Student: The target is the dimethylsulfoniopropionate lyase DddW from Rhodobacterales.

Target sequence: MDIARMVTTVANADHAPLEGGTDPAFGTVCWRTLFSADRTATAGMVLGVAEFGPNGTLLPHTHTPAEFYFGLSGDGIVTIDGIAHDLRSGVALFIPGDTEHGTTAGPDGLRFLYGFPTDRFSDVEYLFTA

Starting minibinder sequence: QEELEAFAKSKGLTKKERKEAYKLLREGKKSADALAAAPRYFFRFLNKLYRGGALPKKQLRKYNRAIFTTDPKDLYKALLDILKAIEKAQQ

In silico complex, binder last:
Amino acid sequence: MDIARMVTTVANADHAPLEGGTDPAFGTVCWRTLFSADRTATAGMVLGVAEFGPNGTLLPHTHTPAEFYFGLSGDGIVTIDGIAHDLRSGVALFIPGDTEHGTTAGPDGLRFLYGFPTDRFSDVEYLFTA
Amino acid sequence: QEELEAFAKSKGLTKKERKEAYKLLREGKKSADALAAAPRYFFRFLNKLYRGGALPKKQLRKYNRAIFTTDPKDLYKALLDILKAIEKAQQ
Repeated sequence: MDIARMVTTVANADHAPLEGGTDPAFGTVCWRTLFSADRTATAGMVLGVAEFGPNGTLLPHTHTPAEFYFGLSGDGIVTIDGIAHDLRSGVALFIPGDTEHGTTAGPDGLRFLYGFPTDRFSDVEYLFTA
Repeated sequence: QEELEAFAKSKGLTKKERKEAYKLLREGKKSADALAAAPRYFFRFLNKLYRGGALPKKQLRKYNRAIFTTDPKDLYKALLDILKAIEKAQQ
């Protein structure tokens, strides 16, 4: 194992730069990275906050790592294996690996925490299915 | 569309399910903002059909995937056509 020394790491979403919103394959979603081994001295987890404007989207896709969402504000619909689930503050969703999922935010937007059990975000290969 | 029409003929919606579907259509027709929100209405409508046994999971997956890439105006028209077909089949 060739991992850089890990240290106690503190991140604040209010101070993390906004990313995404430039590749139409993703839809309109943007995000803020909190933990990813290419940016923080961490391993074994990627953590970030997804942000959707009114009626924003994350288009259907799969990736091999499992993922969780945890609702922070606003509301939206997340489809997982074709089943629609409401997401809002306090709701947790577990998305099994290789399972198609996508998100449509409501008219007031949506924010949720997301996480992957990988060292870095670039370890997650997105396969868009829409 | 052929699959949705075949579904309508093979399994009727309950009176309650039809009332909810027309409510969602009415809300979607009323404004440009409601049309932009049409995907959300379709997801909720299809969930109700699936939970009520009127829509098989295979069809649910197919339709939910299509919602992401279909213009909201076309979604509205498709839902209206489905409801008309269901009413015709059920009298």

Tutor: All structures and binding effects here are computed predictions, not measurements.

Student: What happens when the binder takes F43T and L60H?

Tutor: This candidate is predicted to bind worse than the starting design. The binder's F43, on helix 3, rests against the target's I77, T79 and A84, while its L60, on helix 4, meets target G82. Both replacements trade hydrophobic side chains for more polar ones, which may weaken that packing, but the candidate has no reliable pose to show it.

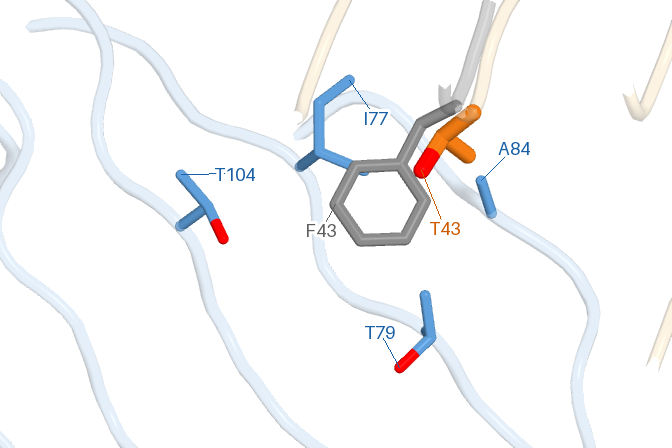
F43T near target I77, T79 and A84, overlaid on the earlier pose, with the old side chain gray, the new one orange and target residues blue. Each close-up shows one of several predicted models, with close polar atoms joined by dashes; only those that persist from model to model count as bonds in the text.

Student: What about L60K with F68L?

Tutor: Computed binding goes down relative to the start. The binder's F68, on helix 4, lies across the target's L59, P60, G102 and T103. Leucine may cover that patch less fully, and lysine brings a charge to a packing position. The new contacts are uncertain, and either replacement could be responsible.

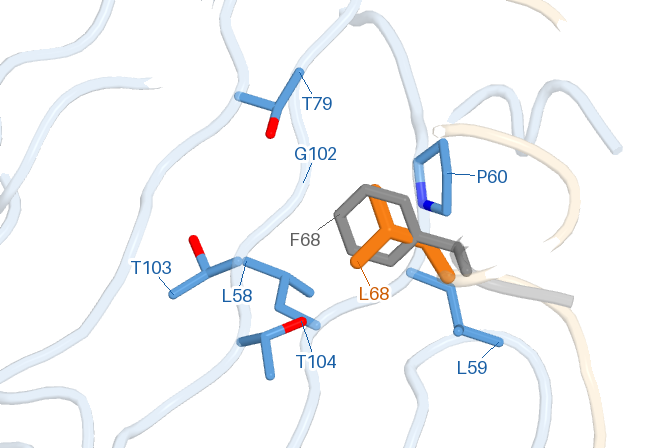
F68L with target L59, P60, G102 and T103.

Student: How do A37H and K57R fare?

Tutor: They rank lower than the starting design. The binder's A37, on helix 3, has no stable target contact, but its K57, on helix 4, forms a salt bridge with target D81 and leans on target I83. Arginine preserves the charge, so its shape or the new histidine may be at fault. Without a dependable pose, that stays open.

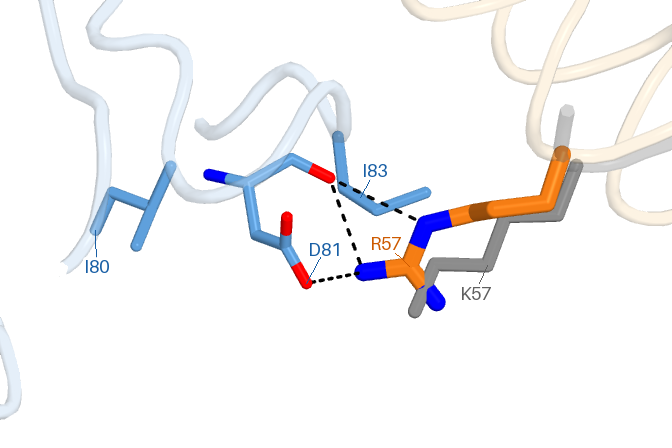
K57R beside target I80, D81 and I83.

Student: And F68R alone?

Tutor: It is predicted to be deleterious, so the starting design stays. The candidate cannot be placed confidently on the target. A flexible, charged side chain is probably a poor substitute for a flat hydrophobic ring against the target's nonpolar L59 and P60.

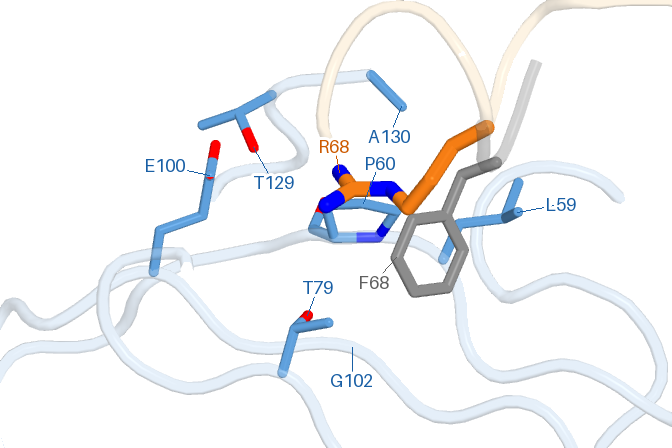
F68R overlaid on the earlier pose, near target L59, P60, E100 and G102.

Student: What does P39R do?

Tutor: Computed binding goes up sharply, making this the best design so far. The binder's P39, on helix 3, has no lasting contact, whereas arginine hydrogen-bonds to the backbone of target N55 and lies against target T104. Binder A36 now touches N55 too, and binder F68 reaches T104, although binder R40 loses its salt bridge with target D75. The longer reach may help, as may removing a proline from a helix.

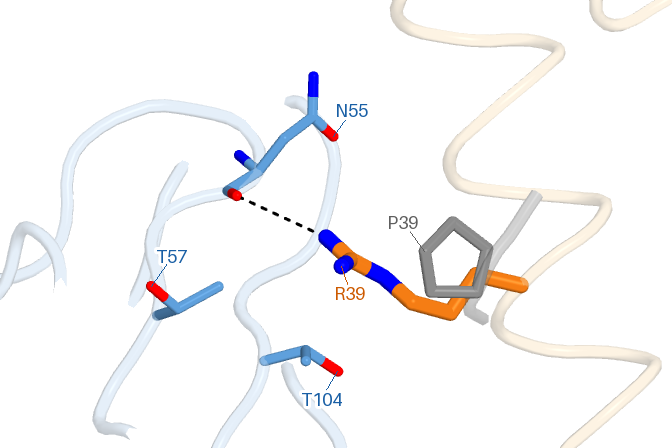
P39R with target N55, T57 and T104.

Student: With P39R kept, what about F43Y and K57R?

Tutor: The candidate is predicted to bind far worse, and its pose is uncertain. Before the change, binder F43 sits against the target's I77, T79, A84 and T104, and binder K57 pairs with target D81. Tyrosine's hydroxyl may be hard to accommodate there. K57R has now appeared in two lower-ranking candidates, but never alone.

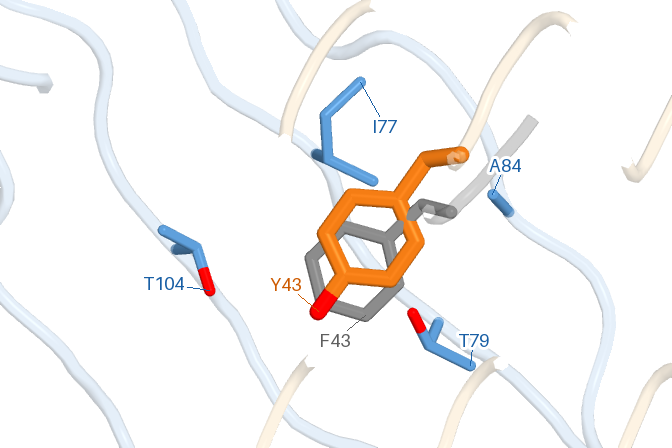
F43Y among target I77, T79, A84 and T104.

Student: How does A89Q compare?

Tutor: It is predicted to be neutral and is not kept. Neither alanine nor glutamine makes a persistent target contact from this spot on the binder's helix 5, which fits the lack of effect.

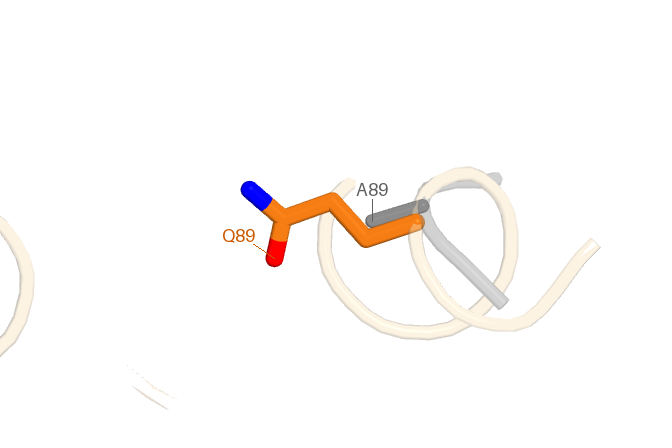
A89Q, with the old binder overlaid on the new pose and no target residue close enough to draw.

Student: What comes of A6G with N47S?

Tutor: That candidate ranks far higher and becomes the best design so far. On the binder's helix 3, serine keeps asparagine's hydrogen bond to the backbone of target A84 and also nestles against the target's I83 and A84. Elsewhere, binder R40 gains a hydrogen bond to the backbone of target A105, binder R44 meets target I77, and binder T69 meets target A130, while binder F68 leaves target T104.

The shorter serine may let the helix settle closer. Binder position 6, on helix 1, has no regular contact either way, but a contribution from A6G cannot be excluded.

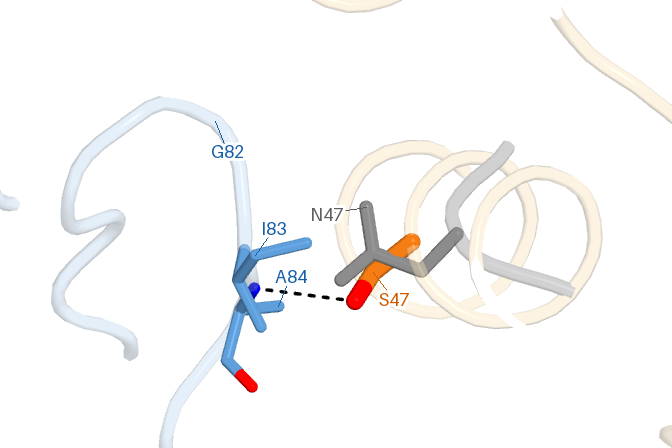
N47S beside target G82, I83 and A84.

Student: Building on that, what about F43L and T69V?

Tutor: Together they are predicted to be beneficial, and both carry forward. Leucine at binder position 43 still packs against the target's I77 and T79, though no longer its T104, so an aromatic ring seems unnecessary. In a binder loop, valine gives up threonine's contact with target A130, and binder F68 also loses touch with target T79. These losses do not explain the improvement.

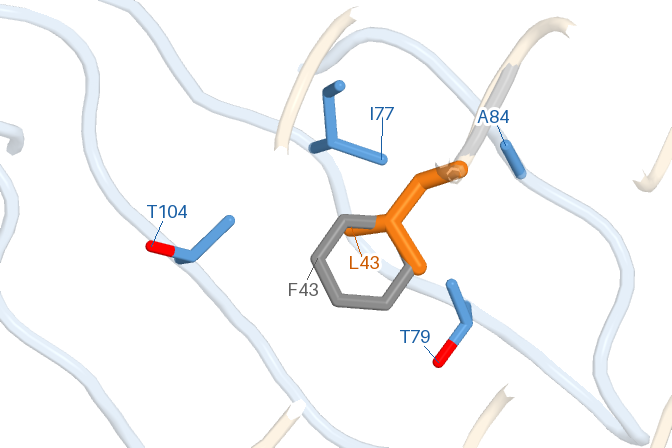
F43L with target I77, T79, A84 and T104.

Student: And A36H with R40I?

Tutor: This candidate is predicted to bind worse than the best design so far. Both sit on the binder's helix 3, where histidine touches target N55 just as alanine does. Binder R40 hydrogen-bonds to the target's N55 and A105 backbone and lies against its I77 and G106, but isoleucine retains only I77. Binder L43 also leaves target T79, while binder K57 gains a hydrogen bond to the backbone of target D81. Losing arginine's polar reach is a plausible cause.

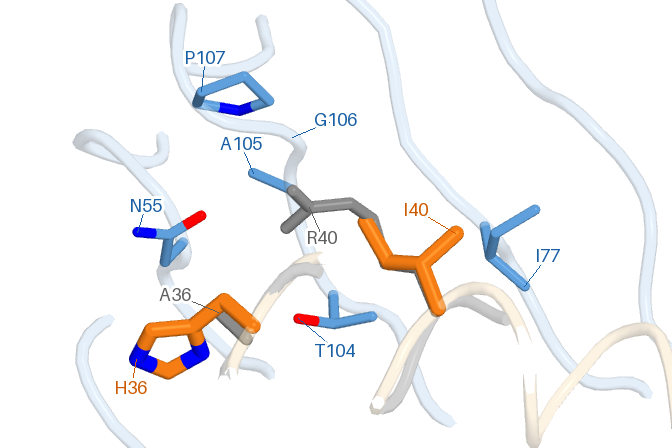
R40I and A36H near target N55, I77, A105 and G106.

Student: What is the effect of R39Q and R65T?

Tutor: Computed binding drops steeply. The binder's R65, on helix 4, packs against target E100 and forms a salt bridge with it, and the short, neutral threonine does neither. Binder R39 by now only grazes the target's N55, T57 and T104, and glutamine holds no contact. The binder's L43 and N64 also lose target T79, though N64 gains a hydrogen bond to the backbone of target G82 and binder R51 meets target I83. The lost charge pair may matter most, but it is not tested separately.

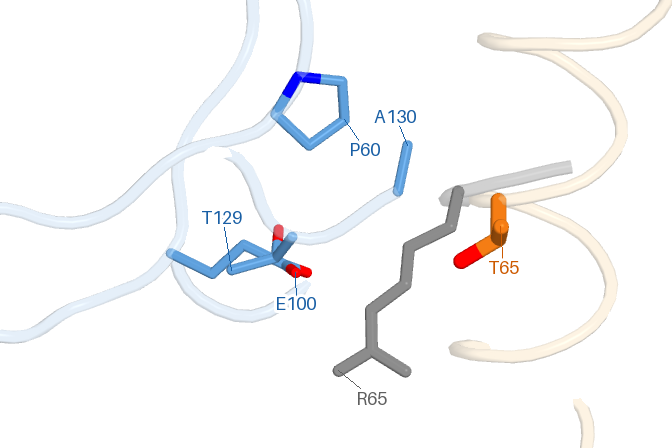
R65T with target P60, E100, T129 and A130.

Student: How about R40F together with L43K?

Tutor: The pair is predicted to be strongly deleterious, with no trustworthy pose. Phenylalanine cannot reproduce arginine's hydrogen bonds to the target's N55 and A105, and lysine puts a charge where leucine meets the target's I77 and T79. Either could disrupt this face of the binder's helix 3.

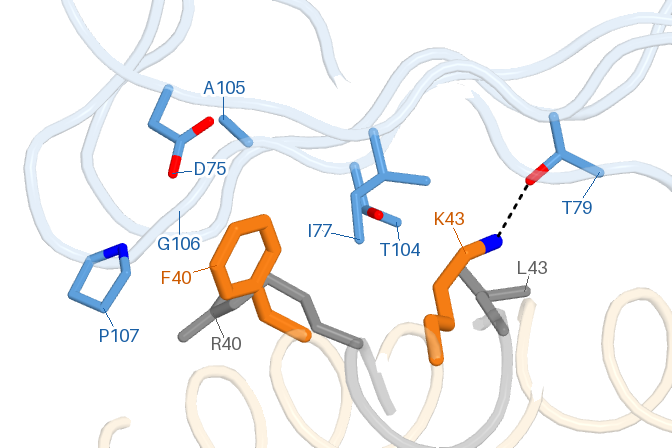
R40F and L43K near target I77, T79, A105 and G106.

Student: What does F68T do by itself?

Tutor: It ranks lower than the best design so far. The binder's phenylalanine spans the target's L59, P60, G102, T103 and T104, while threonine reaches only P60. The binder's L43 and N64 again lose target T79, with N64 hydrogen-bonding to the backbone of target G82 instead. Threonine appears too small to cover the patch.

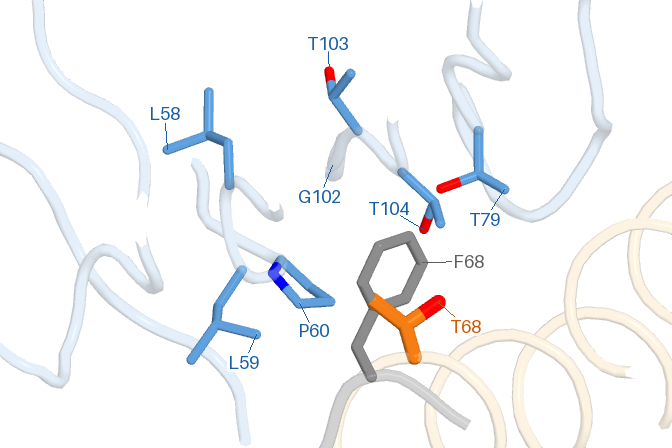
F68T with target L59, P60, G102, T103 and T104.

Student: And S47Y with K57Y?

Tutor: Predicted binding is far worse. Binder S47 hydrogen-bonds to the backbone of target A84, and binder K57 forms a salt bridge with target D81. Tyrosine may crowd the first site and lacks the charge for the second, although the candidate's own contacts cannot be assigned reliably.

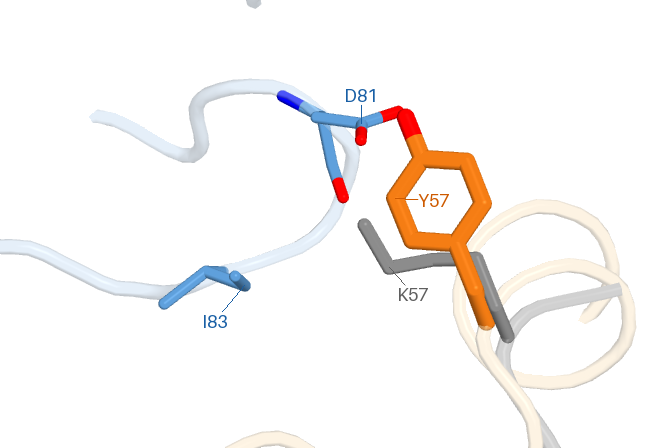
K57Y overlaid on the earlier pose, beside target D81 and I83.

Student: What about R44L and F68V?

Tutor: Computed binding goes down, so neither is kept. On the binder's helix 3, leucine preserves R44's packing against target I77 but forfeits its salt bridge with target D86. Valine keeps the target's P60 and T104 but misses its L59, G102 and T103. Binder R40 also loses the target's N55, A105 and G106. New contacts from binder D33 to target P107, and from binder R39 to target T104 and A105, apparently do not compensate.

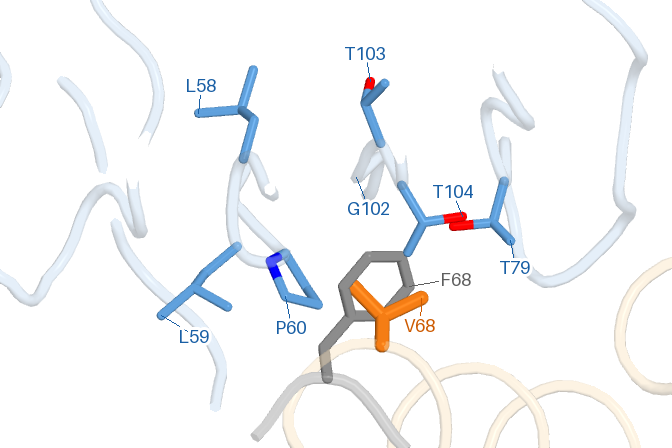
F68V near target L59, P60, G102, T103 and T104.

Student: How does I67A fare?

Tutor: It is predicted to bind better than the best design so far, and it is kept. Neither isoleucine nor alanine consistently touches the target from this position on the binder's helix 4, so contacts offer no explanation. The smaller side chain might change how the helix sits, but that is conjecture.

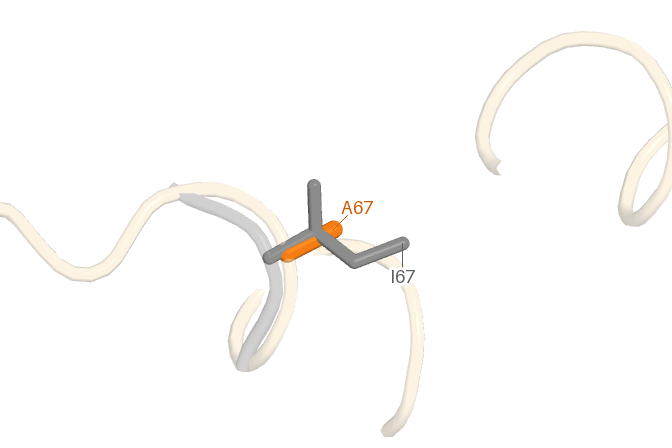
I67A, with no target residue near enough to draw.

Student: Which design is best overall?

Tutor: The one carrying A6G, P39R, F43L, N47S, I67A and T69V. It is predicted to bind far better than the start, and its interface is modelled with confidence.

Final sequence: QEELEGFAKSKGLTKKERKEAYKLLREGKKSADALAAARRYFLRFLSKLYRGGALPKKQLRKYNRAAFVTDPKDLYKALLDILKAIEKAQQ

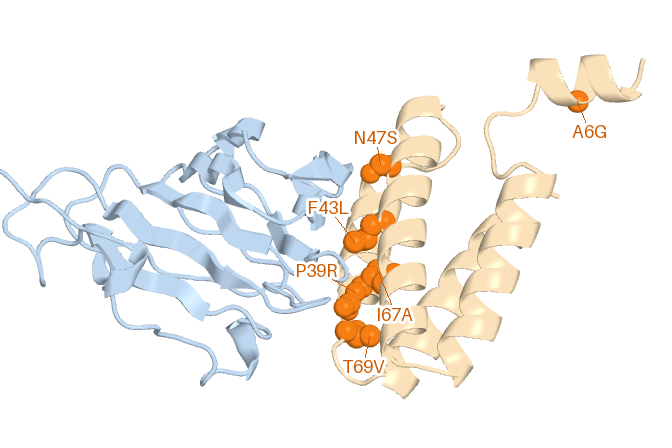
The whole final complex, with the target pale blue, the binder pale orange and side chains that differ from the start as orange spheres.

Student: So what does this target want from a binder?

Tutor: The predictions favor hydrophobic packing from the binder's helices 3 and 4, flanked by positive charges. The clearest preference is for a broad hydrophobic side chain at binder position 68, where phenylalanine covers the target's L59, P60, G102 and T103. Arginine and threonine each rank lower there, as do pairs containing leucine or valine. At binder position 43, leucine or phenylalanine suits the target's I77 and T79, while candidates with threonine, tyrosine or lysine rank lower. Binder Y50 and L60 add packing against target I83 and G82, respectively.

The favored design pairs binder R44 with target D86, binder K57 and R61 with target D81, and binder R65 with target E100. Hydrogen bonds run from binder R40 to the target's N55 and A105 backbone, from the small binder S47 to the target's A84 backbone, and from binder N64 to target T79. In the binder, arginine is preferred over proline at 39 and alanine over isoleucine at 67, although neither holds a steady contact in the final model.

The predictions argue against shrinking the binder's F68, making its positions 43 or 60 polar, putting bulk at its position 47, or replacing its R40, R44, K57 or R65. Apart from F68, those cautions rest on paired replacements, so each is less certain individually.